# Stepwise mutation of a minibinder against an Elizabethkingia protein

The target is the PsbP C-terminal domain-containing protein from Elizabethkingia.

Target sequence: MKKLLFTAALVLSVGAFAQKNITKTVGVPFEISYPDSFKQVEGEQENVVFQIFDQPNDFTLYIIQDPIEDWRETPLFGSAEDVIKHYNSTAIESLERNSALKIGDIRNEVKNGMQYAYQNFEGDYKYTDYDDNGKEQTKFSKYAYVTVGIKTAKSTYSVYSFCPVKDKAKFEKIFKTVVASIKEK

Starting binder sequence: MSAEEAIASAEAAVGEDDVESAEVVDEDDDDDITVEVTRKDGRRYLFEYFELKPFYVTKIRLLR

A model of the two together, with the target as the first chain:
Amino acid sequence: MKKLLFTAALVLSVGAFAQKNITKTVGVPFEISYPDSFKQVEGEQENVVFQIFDQPNDFTLYIIQDPIEDWRETPLFGSAEDVIKHYNSTAIESLERNSALKIGDIRNEVKNGMQYAYQNFEGDYKYTDYDDNGKEQTKFSKYAYVTVGIKTAKSTYSVYSFCPVKDKAKFEKIFKTVVASIKEK
Amino acid sequence: MSAEEAIASAEAAVGEDDVESAEVVDEDDDDDITVEVTRKDGRRYLFEYFELKPFYVTKIRLLR
Repeated sequence: MKKLLFTAALVLSVGAFAQKNITKTVGVPFEISYPDSFKQVEGEQENVVFQIFDQPNDFTLYIIQDPIEDWRETPLFGSAEDVIKHYNSTAIESLERNSALKIGDIRNEVKNGMQYAYQNFEGDYKYTDYDDNGKEQTKFSKYAYVTVGIKTAKSTYSVYSFCPVKDKAKFEKIFKTVVASIKEK
Repeated sequence: MSAEEAIASAEAAVGEDDVESAEVVDEDDDDDITVEVTRKDGRRYLFEYFELKPFYVTKIRLLR
């Protein structure tokens, strides 16, 4: 019994180091960390300052920044809640054309001098796929959307992410870790 | 995104009671839409709407 407990403790200790994260600091307005299963994707719009994708799991996260120097004295968005309401309203309207959404409440938090406004929703996502003969097929997948608006002394951000609904619990842990890792420069 | 939806989104972001005018000032072949909103206090904003599936992404600029 003593030898078995010793062996089990060693095995558990080794298993604790399975996950690795990448820390990105160059080419972004912050330091951020994310799991190495994700690949960084170059955004097509200048205000998408960070975008990552985990293709095998179908996880997506991107960050929009509103760094407008002339309007810092009179910012357009007065709170993190205002940020998330703007970006999520168009997303919700678009998604509701295809299905009913289950829309979560906005939850506010202040941490380390930064405002956070979280909102989750879930519903169908219509997409085009191709069979082995190249024939176009319309498909639907149910996604969970995990979002946060962030207001700092310097800027506002919208963190937008989604995953298959079956993976929501796993993905939410990743999302929280990534968001908590954000350090403004 | 339709022009009507883009105008409504931009008006809501500025505050509908604070809007003097809102109009589409550009619409290209890829359905990207640009809305100019003028506030009652004279400040002008440009809202550029781009598709980043499954959503639209907004780029917001204060004009002078």

All structures and binding effects described here are computed predictions, not measurements.

## Step 1: Ser9→Gly + Tyr45→Thr + Pro54→Tyr

This combination is predicted to be damaging, and the starting design remains the baseline. In that design, binder Pro54 sits in a loop among target Leu95, Tyr125, Tyr145 and Phe162, while binder Ser9 (helix) and Tyr45 (third strand) only graze the target. The mutant cannot be placed reliably, so its contacts are unknown. Tyrosine may be too bulky for the proline's niche, and glycine may loosen the helix.

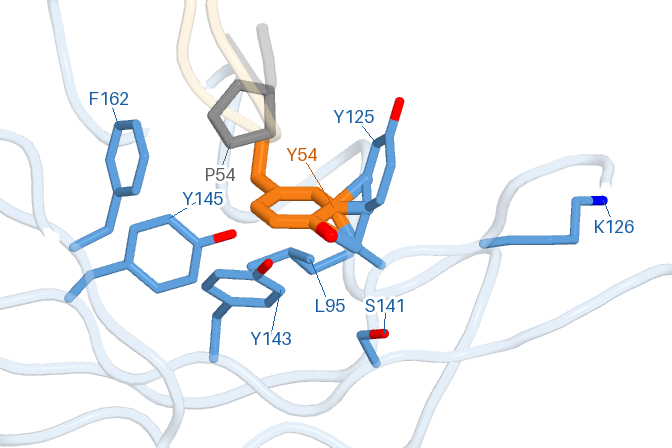
Pro54→Tyr, with the old side chain gray, the new one orange and target residues, including Leu95, Tyr125, Tyr145 and Phe162, blue. These views use one predicted model apiece and draw its polar contacts as dashes; the text counts only contacts that most of the models share.

## Step 2: Ala13→His + Arg64→Pro

The double mutant scores below the baseline and is dropped. Binder Ala13 rests its methyl group against target His86, whereas the binder's terminal Arg64 has no lasting contact. No dependable arrangement emerges for the new complex. A histidine ring could crowd the place where the binder's helix meets the target, although an effect of the proline cannot be excluded.

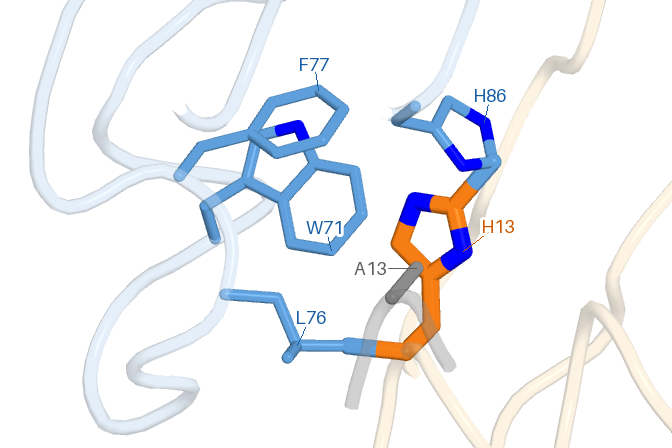
Ala13→His with target Trp71, Leu76, Phe77 and His86.

## Step 3: Phe50→Tyr + Tyr56→Trp

Computed binding goes up, and both mutations enter the baseline. On the binder's third strand, Phe50 lies against target Gln45. Tyrosine keeps that contact and also reaches target Asn47, forming a hydrogen bond. On the fourth strand, binder Tyr56 only skims target Thr90, while tryptophan settles against target Ser94 and makes a backbone hydrogen bond to it. Both positions stay aromatic and gain polar interactions, so either could account for the improvement.

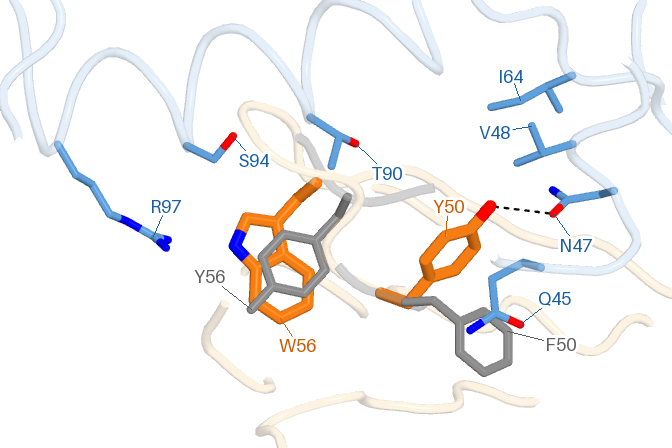
Tyr56→Trp and Phe50→Tyr near target Gln45, Asn47, Thr90 and Ser94.

## Step 4: Tyr45→Asn + Leu52→Gln

These mutations are computed to be strongly unfavorable and are not kept. Both lie on the binder's third strand, where Tyr45 leans on target Leu76 and Leu52 meets target Val48 and Tyr62. The mutant has no trustworthy bound model. Polar amides are costly to bury and are probably poor substitutes against these largely hydrophobic partners.

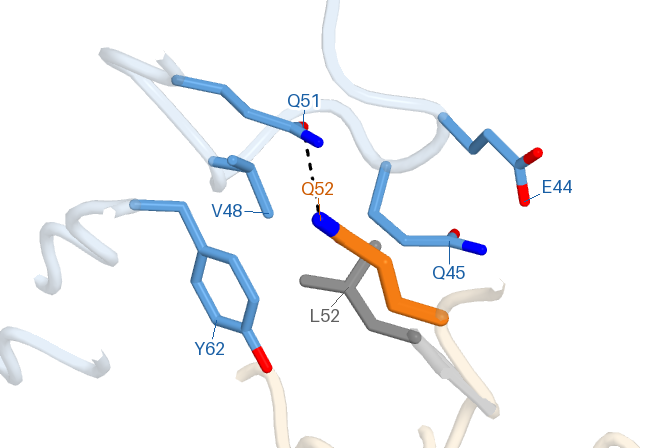
Leu52→Gln among target Gln45, Val48, Gln51 and Tyr62.

## Step 5: Ser9→Asn + Lys53→Pro + Thr58→Ser

The triple mutant is predicted to be advantageous and becomes the baseline. Where binder Ser9 hardly reaches the target, asparagine hydrogen-bonds to target His86 (backbone and side chain) and Ser89, and lies against Thr90. Binder Lys53 merely brushes target Phe162, whereas proline makes a backbone hydrogen bond to target Tyr62 and may stiffen the loop.

At binder position 58, serine gives up threonine's packing against target His86 and Tyr87. It retains the hydrogen bonds to target Asn47 and His86 and adds a backbone bond to Tyr87. The richer hydrogen bonding plausibly explains the gain, but the individual contributions are not separated.

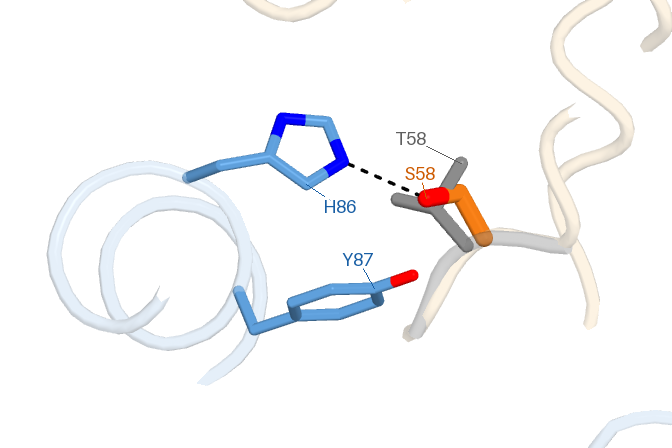
Thr58→Ser beside target His86 and Tyr87.

## Step 6: Tyr50→Phe + Ile60→Phe

Computed binding goes down sharply, so the baseline stands. Returning binder position 50 to phenylalanine preserves contact with target Gln45 and Asn47 but removes the hydrogen bond to Asn47. On the fourth strand, binder Ile60 fits among target Trp71, Leu76, Phe77 and His86. Phenylalanine here loses Trp71 and His86 and meets the target's charged Asp66.

The bond from binder Pro53 to target Tyr62 also disappears, as does the contact of binder Val57 with target Tyr160. The larger ring may disturb the seating of the strand, compounding the loss of the hydroxyl.

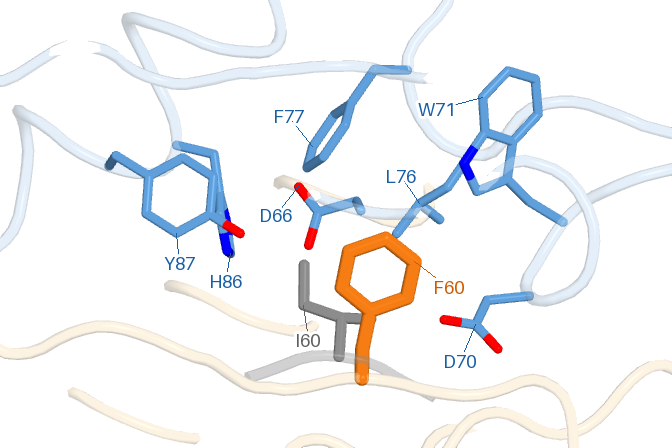
Ile60→Phe with target Asp66, Trp71, Leu76, Phe77 and His86.

## Step 7: Glu5→Lys + Glu36→Leu

This pair scores above the baseline and is carried forward. In the binder's helix, Glu5 forms a salt bridge with target Arg97 but also lies close to the like charge of target Glu93. Lysine pairs with Glu93 instead, turning a likely repulsion into an attraction. Binder position 36, on the second strand, has no persistent target contact before or after.

Elsewhere, binder Ala13 gains contact with target Phe77, binder Arg43 with target Glu73, and binder Arg39 bonds to the backbone of target Thr74. The charge reversal is the more direct explanation, though Leu36 could contribute indirectly.

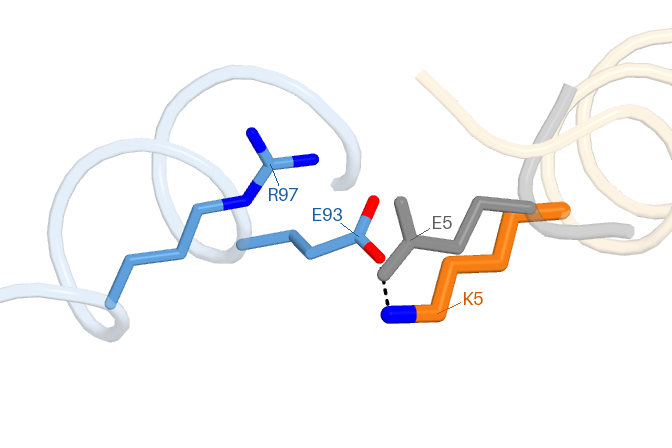
Glu5→Lys with target Glu93 and Arg97.

## Step 8: Leu52→Ile + Pro54→Leu

The variant is far inferior by the score and is discarded. Binder Leu52 spans target Val48 and Tyr62, but isoleucine reaches only Tyr62. Leucine at binder position 54 keeps target Tyr125 and Phe162 while exchanging Leu95 for Tyr143. The recently gained contacts of binder Ala13 and Arg39 are lost. Since both replacements are hydrophobic, shape or loop geometry seems to matter here beyond hydrophobicity.

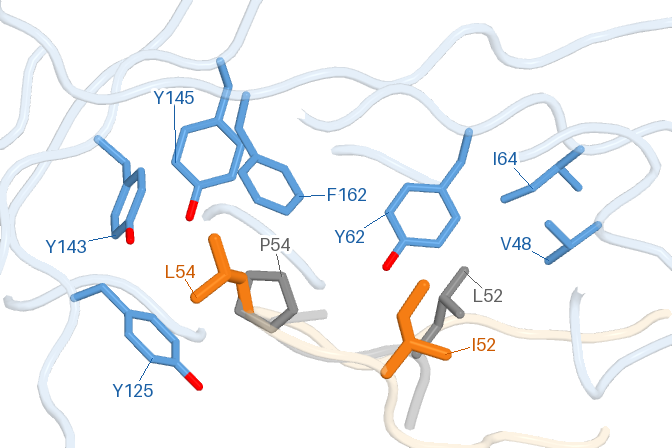
Pro54→Leu and Leu52→Ile near target Val48, Tyr62, Tyr125, Tyr143 and Phe162.

## Step 9: Tyr45→Phe + Tyr50→His + Lys59→Met

Together these are predicted to be tolerated, with essentially no change, and the baseline is retained. Binder Phe45 still meets target Leu76 but lacks tyrosine's hydrogen bond and contact with target Glu69. Binder His50 loses the bond to target Asn47 and makes only glancing contacts. On the fourth strand, binder Met59 trades lysine's salt bridge with target Glu46 for packing along target Gln45, Glu46 and Asn47.

The binder also shifts, bringing its Met1 against target Ser89 and Glu93. New packing may offset the lost polar interactions, which appear dispensable in this setting.

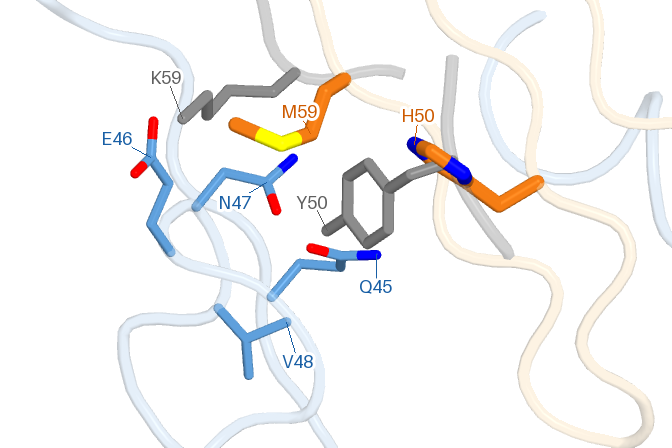
Lys59→Met and Tyr50→His alongside target Gln45, Glu46, Asn47 and Val48.

## Step 10: Tyr45→Lys + Tyr50→Lys + Pro53→Ala

The set is predicted to be severely damaging and is rejected. In the baseline, binder Tyr45 engages target Glu69 and Leu76, binder Tyr50 engages target Gln45 and Asn47, and the backbone of binder Pro53 bonds to target Tyr62. The mutant's placement is too uncertain to assign contacts. Flexible lysines may fail to replace the flat ring surfaces, and alanine may relax the loop.

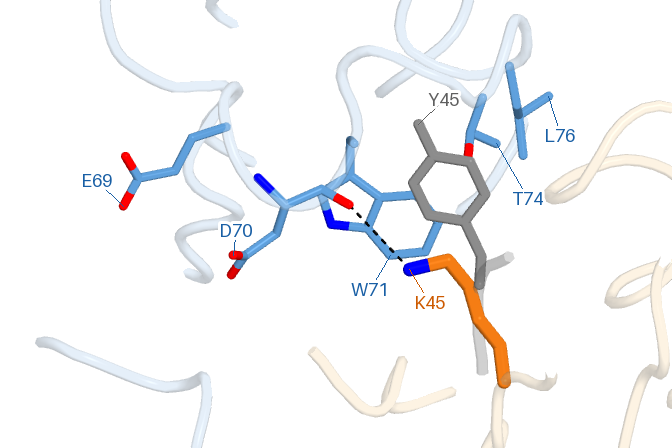
Tyr45→Lys with target Glu69, Asp70, Trp71, Thr74 and Leu76.

## Step 11: Asn9→Gln + Arg43→Phe

This variant scores far below the baseline and is set aside. Glutamine at binder position 9, longer by a methylene, leaves target His86 and bonds to target Ser89, Thr90 and Glu93. On the third strand, binder Arg43 has a salt bridge with target Glu73 and a hydrogen bond to the Thr74 backbone, whereas phenylalanine simply rests against Thr74. Binder Tyr45 also loses its bond to target Glu69. The new hydrogen bonds apparently do not make up for the interactions lost.

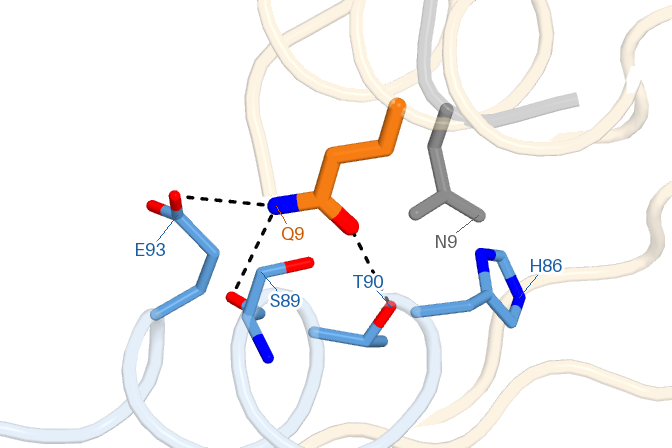
Asn9→Gln beside target His86, Ser89, Thr90 and Glu93.

## Step 12: Phe47→Ile + Tyr50→Asn + Trp56→Ser

The result is computed to be highly unfavorable, and none of the mutations is adopted. Binder Phe47, on the third strand, contacts target Leu76 and His86, while isoleucine has no stable partner. Binder Asn50 bonds to target Gln45 but loses tyrosine's packing and its bond to target Asn47. Binder Ser56 preserves the backbone bond to target Ser94 and touches Thr90 without bonding to it. Loss of aromatic surface is a likely cause, though no single ring can be held responsible.

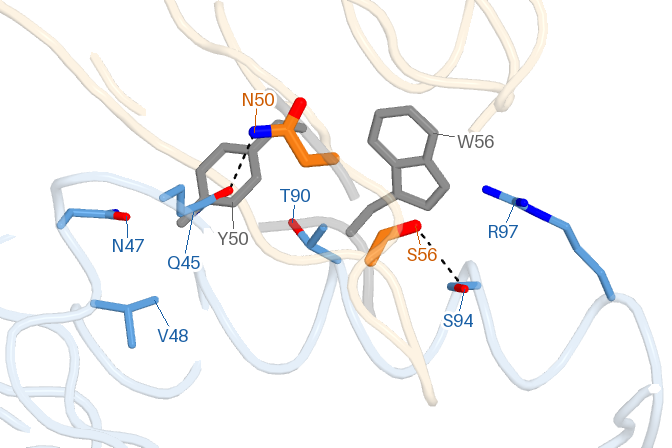
Trp56→Ser and Tyr50→Asn near target Gln45, Asn47, Thr90 and Ser94.

## Step 13: Arg39→Tyr + Tyr50→Lys

Computed binding goes down steeply, leaving the baseline unchanged. From the second strand, binder Arg39 donates hydrogen bonds to the backbone of target Thr74 and Pro75, whereas tyrosine only grazes target Leu76. Binder Lys50 keeps target Gln45 but loses Asn47. The salt bridge from binder Arg43 to target Glu73 also breaks, suggesting a weaker predicted hold on both of these target loops.

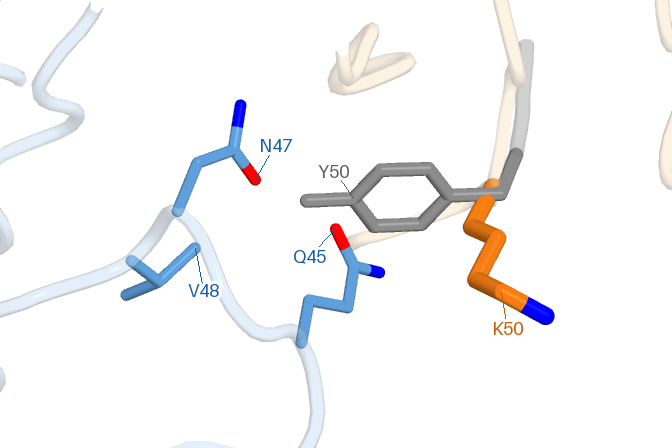
Tyr50→Lys with target Gln45, Asn47 and Val48.

## Step 14: Ala13→Val + Tyr45→Lys

By the score this pair is greatly inferior, and it is not retained. Binder Ala13 nestles against target Phe77 and His86, and binder Tyr45 lies across target Glu69 and Leu76. No credible bound geometry is found for the mutant. Valine is bulkier than alanine and less suited to a helix. Lysine could in principle pair with the glutamate, but may cover the leucine less well than a ring does.

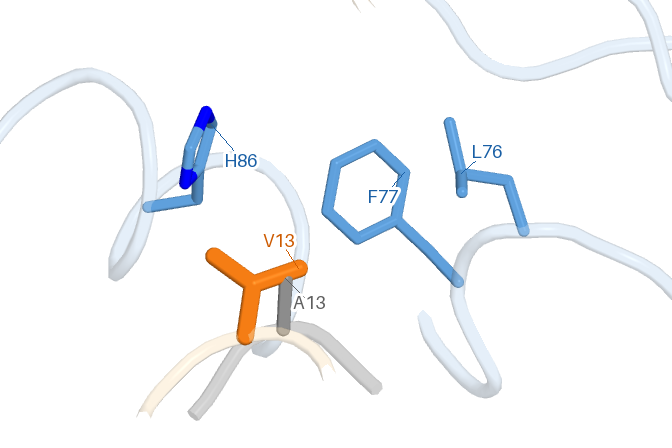
Ala13→Val next to target Leu76, Phe77 and His86.

## Step 15: Ala13→Leu + Pro54→Ala

The combination is predicted to be very damaging, and the baseline holds. Binder Leu13 keeps target Phe77 and His86 and adds Leu76. Binder Ala54 loses target Leu95 but gains Tyr143 and Tyr145, with a backbone bond to the latter. Meanwhile, binder Arg39 loses its bond to target Thr74, and binder Arg43 its salt bridge with target Glu73. The extra local contacts may come at the expense of the fit elsewhere.

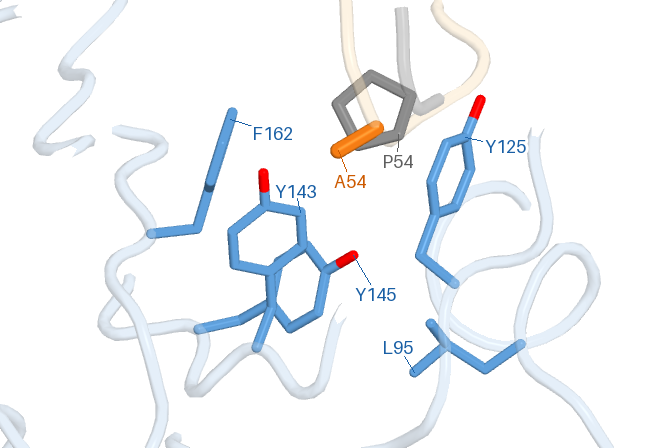
Pro54→Ala among target Leu95, Tyr125, Tyr143, Tyr145 and Phe162.

## Final design: Glu5→Lys + Ser9→Asn + Glu36→Leu + Phe50→Tyr + Lys53→Pro + Tyr56→Trp + Thr58→Ser

The best design combines the mutations of steps 3, 5 and 7. It scores far above the start, and its interface is predicted with confidence.

Final binder sequence: MSAEKAIANAEAAVGEDDVESAEVVDEDDDDDITVLVTRKDGRRYLFEYYELPPFWVSKIRLLR

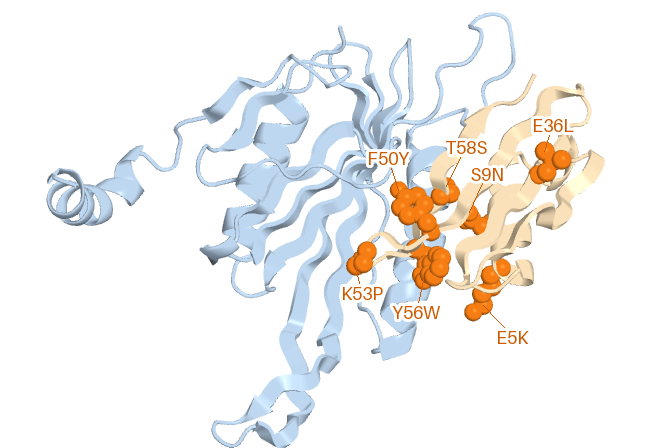
The final complex, with the target pale blue, the binder pale orange and side chains that differ from the start as orange spheres.

## What the predictions favor against this target

Because mutations always come in groups, preferences at single positions are inferences. The predictions favor closely fitted hydrophobic side chains: binder Leu52 against target Val48 and Tyr62, and a Pro53–Pro54 binder loop beside target Tyr62, Leu95, Tyr125 and Phe162. Binder Phe55 and Val57 extend this patch to target Tyr160 but are never varied. Around target Leu76, Phe77 and His86, the favored binder has aromatic rings at 45 and 47, isoleucine at 60 and a small alanine at 13.

The favored polar contacts pair binder Lys5 with target Glu93, and binder Arg39 and Arg43 with the target loop from Glu73 to Pro75. Short hydrogen-bonding side chains, binder Asn9 and Ser58, suit target His86. Binder Tyr50 bonds to target Asn47, and the backbone of binder Trp56 to target Thr90 and Ser94. The binder's hydroxyls at 45 and 50 and its Lys59 salt bridge can be given up together at no evident predicted cost, as in step 9.

The predictions argue against binder combinations that enlarge Ala13 or Ile60, replace Leu52 or Pro54, remove the rings at 45, 47 or 50, or exchange Arg39 or Arg43 for an aromatic residue.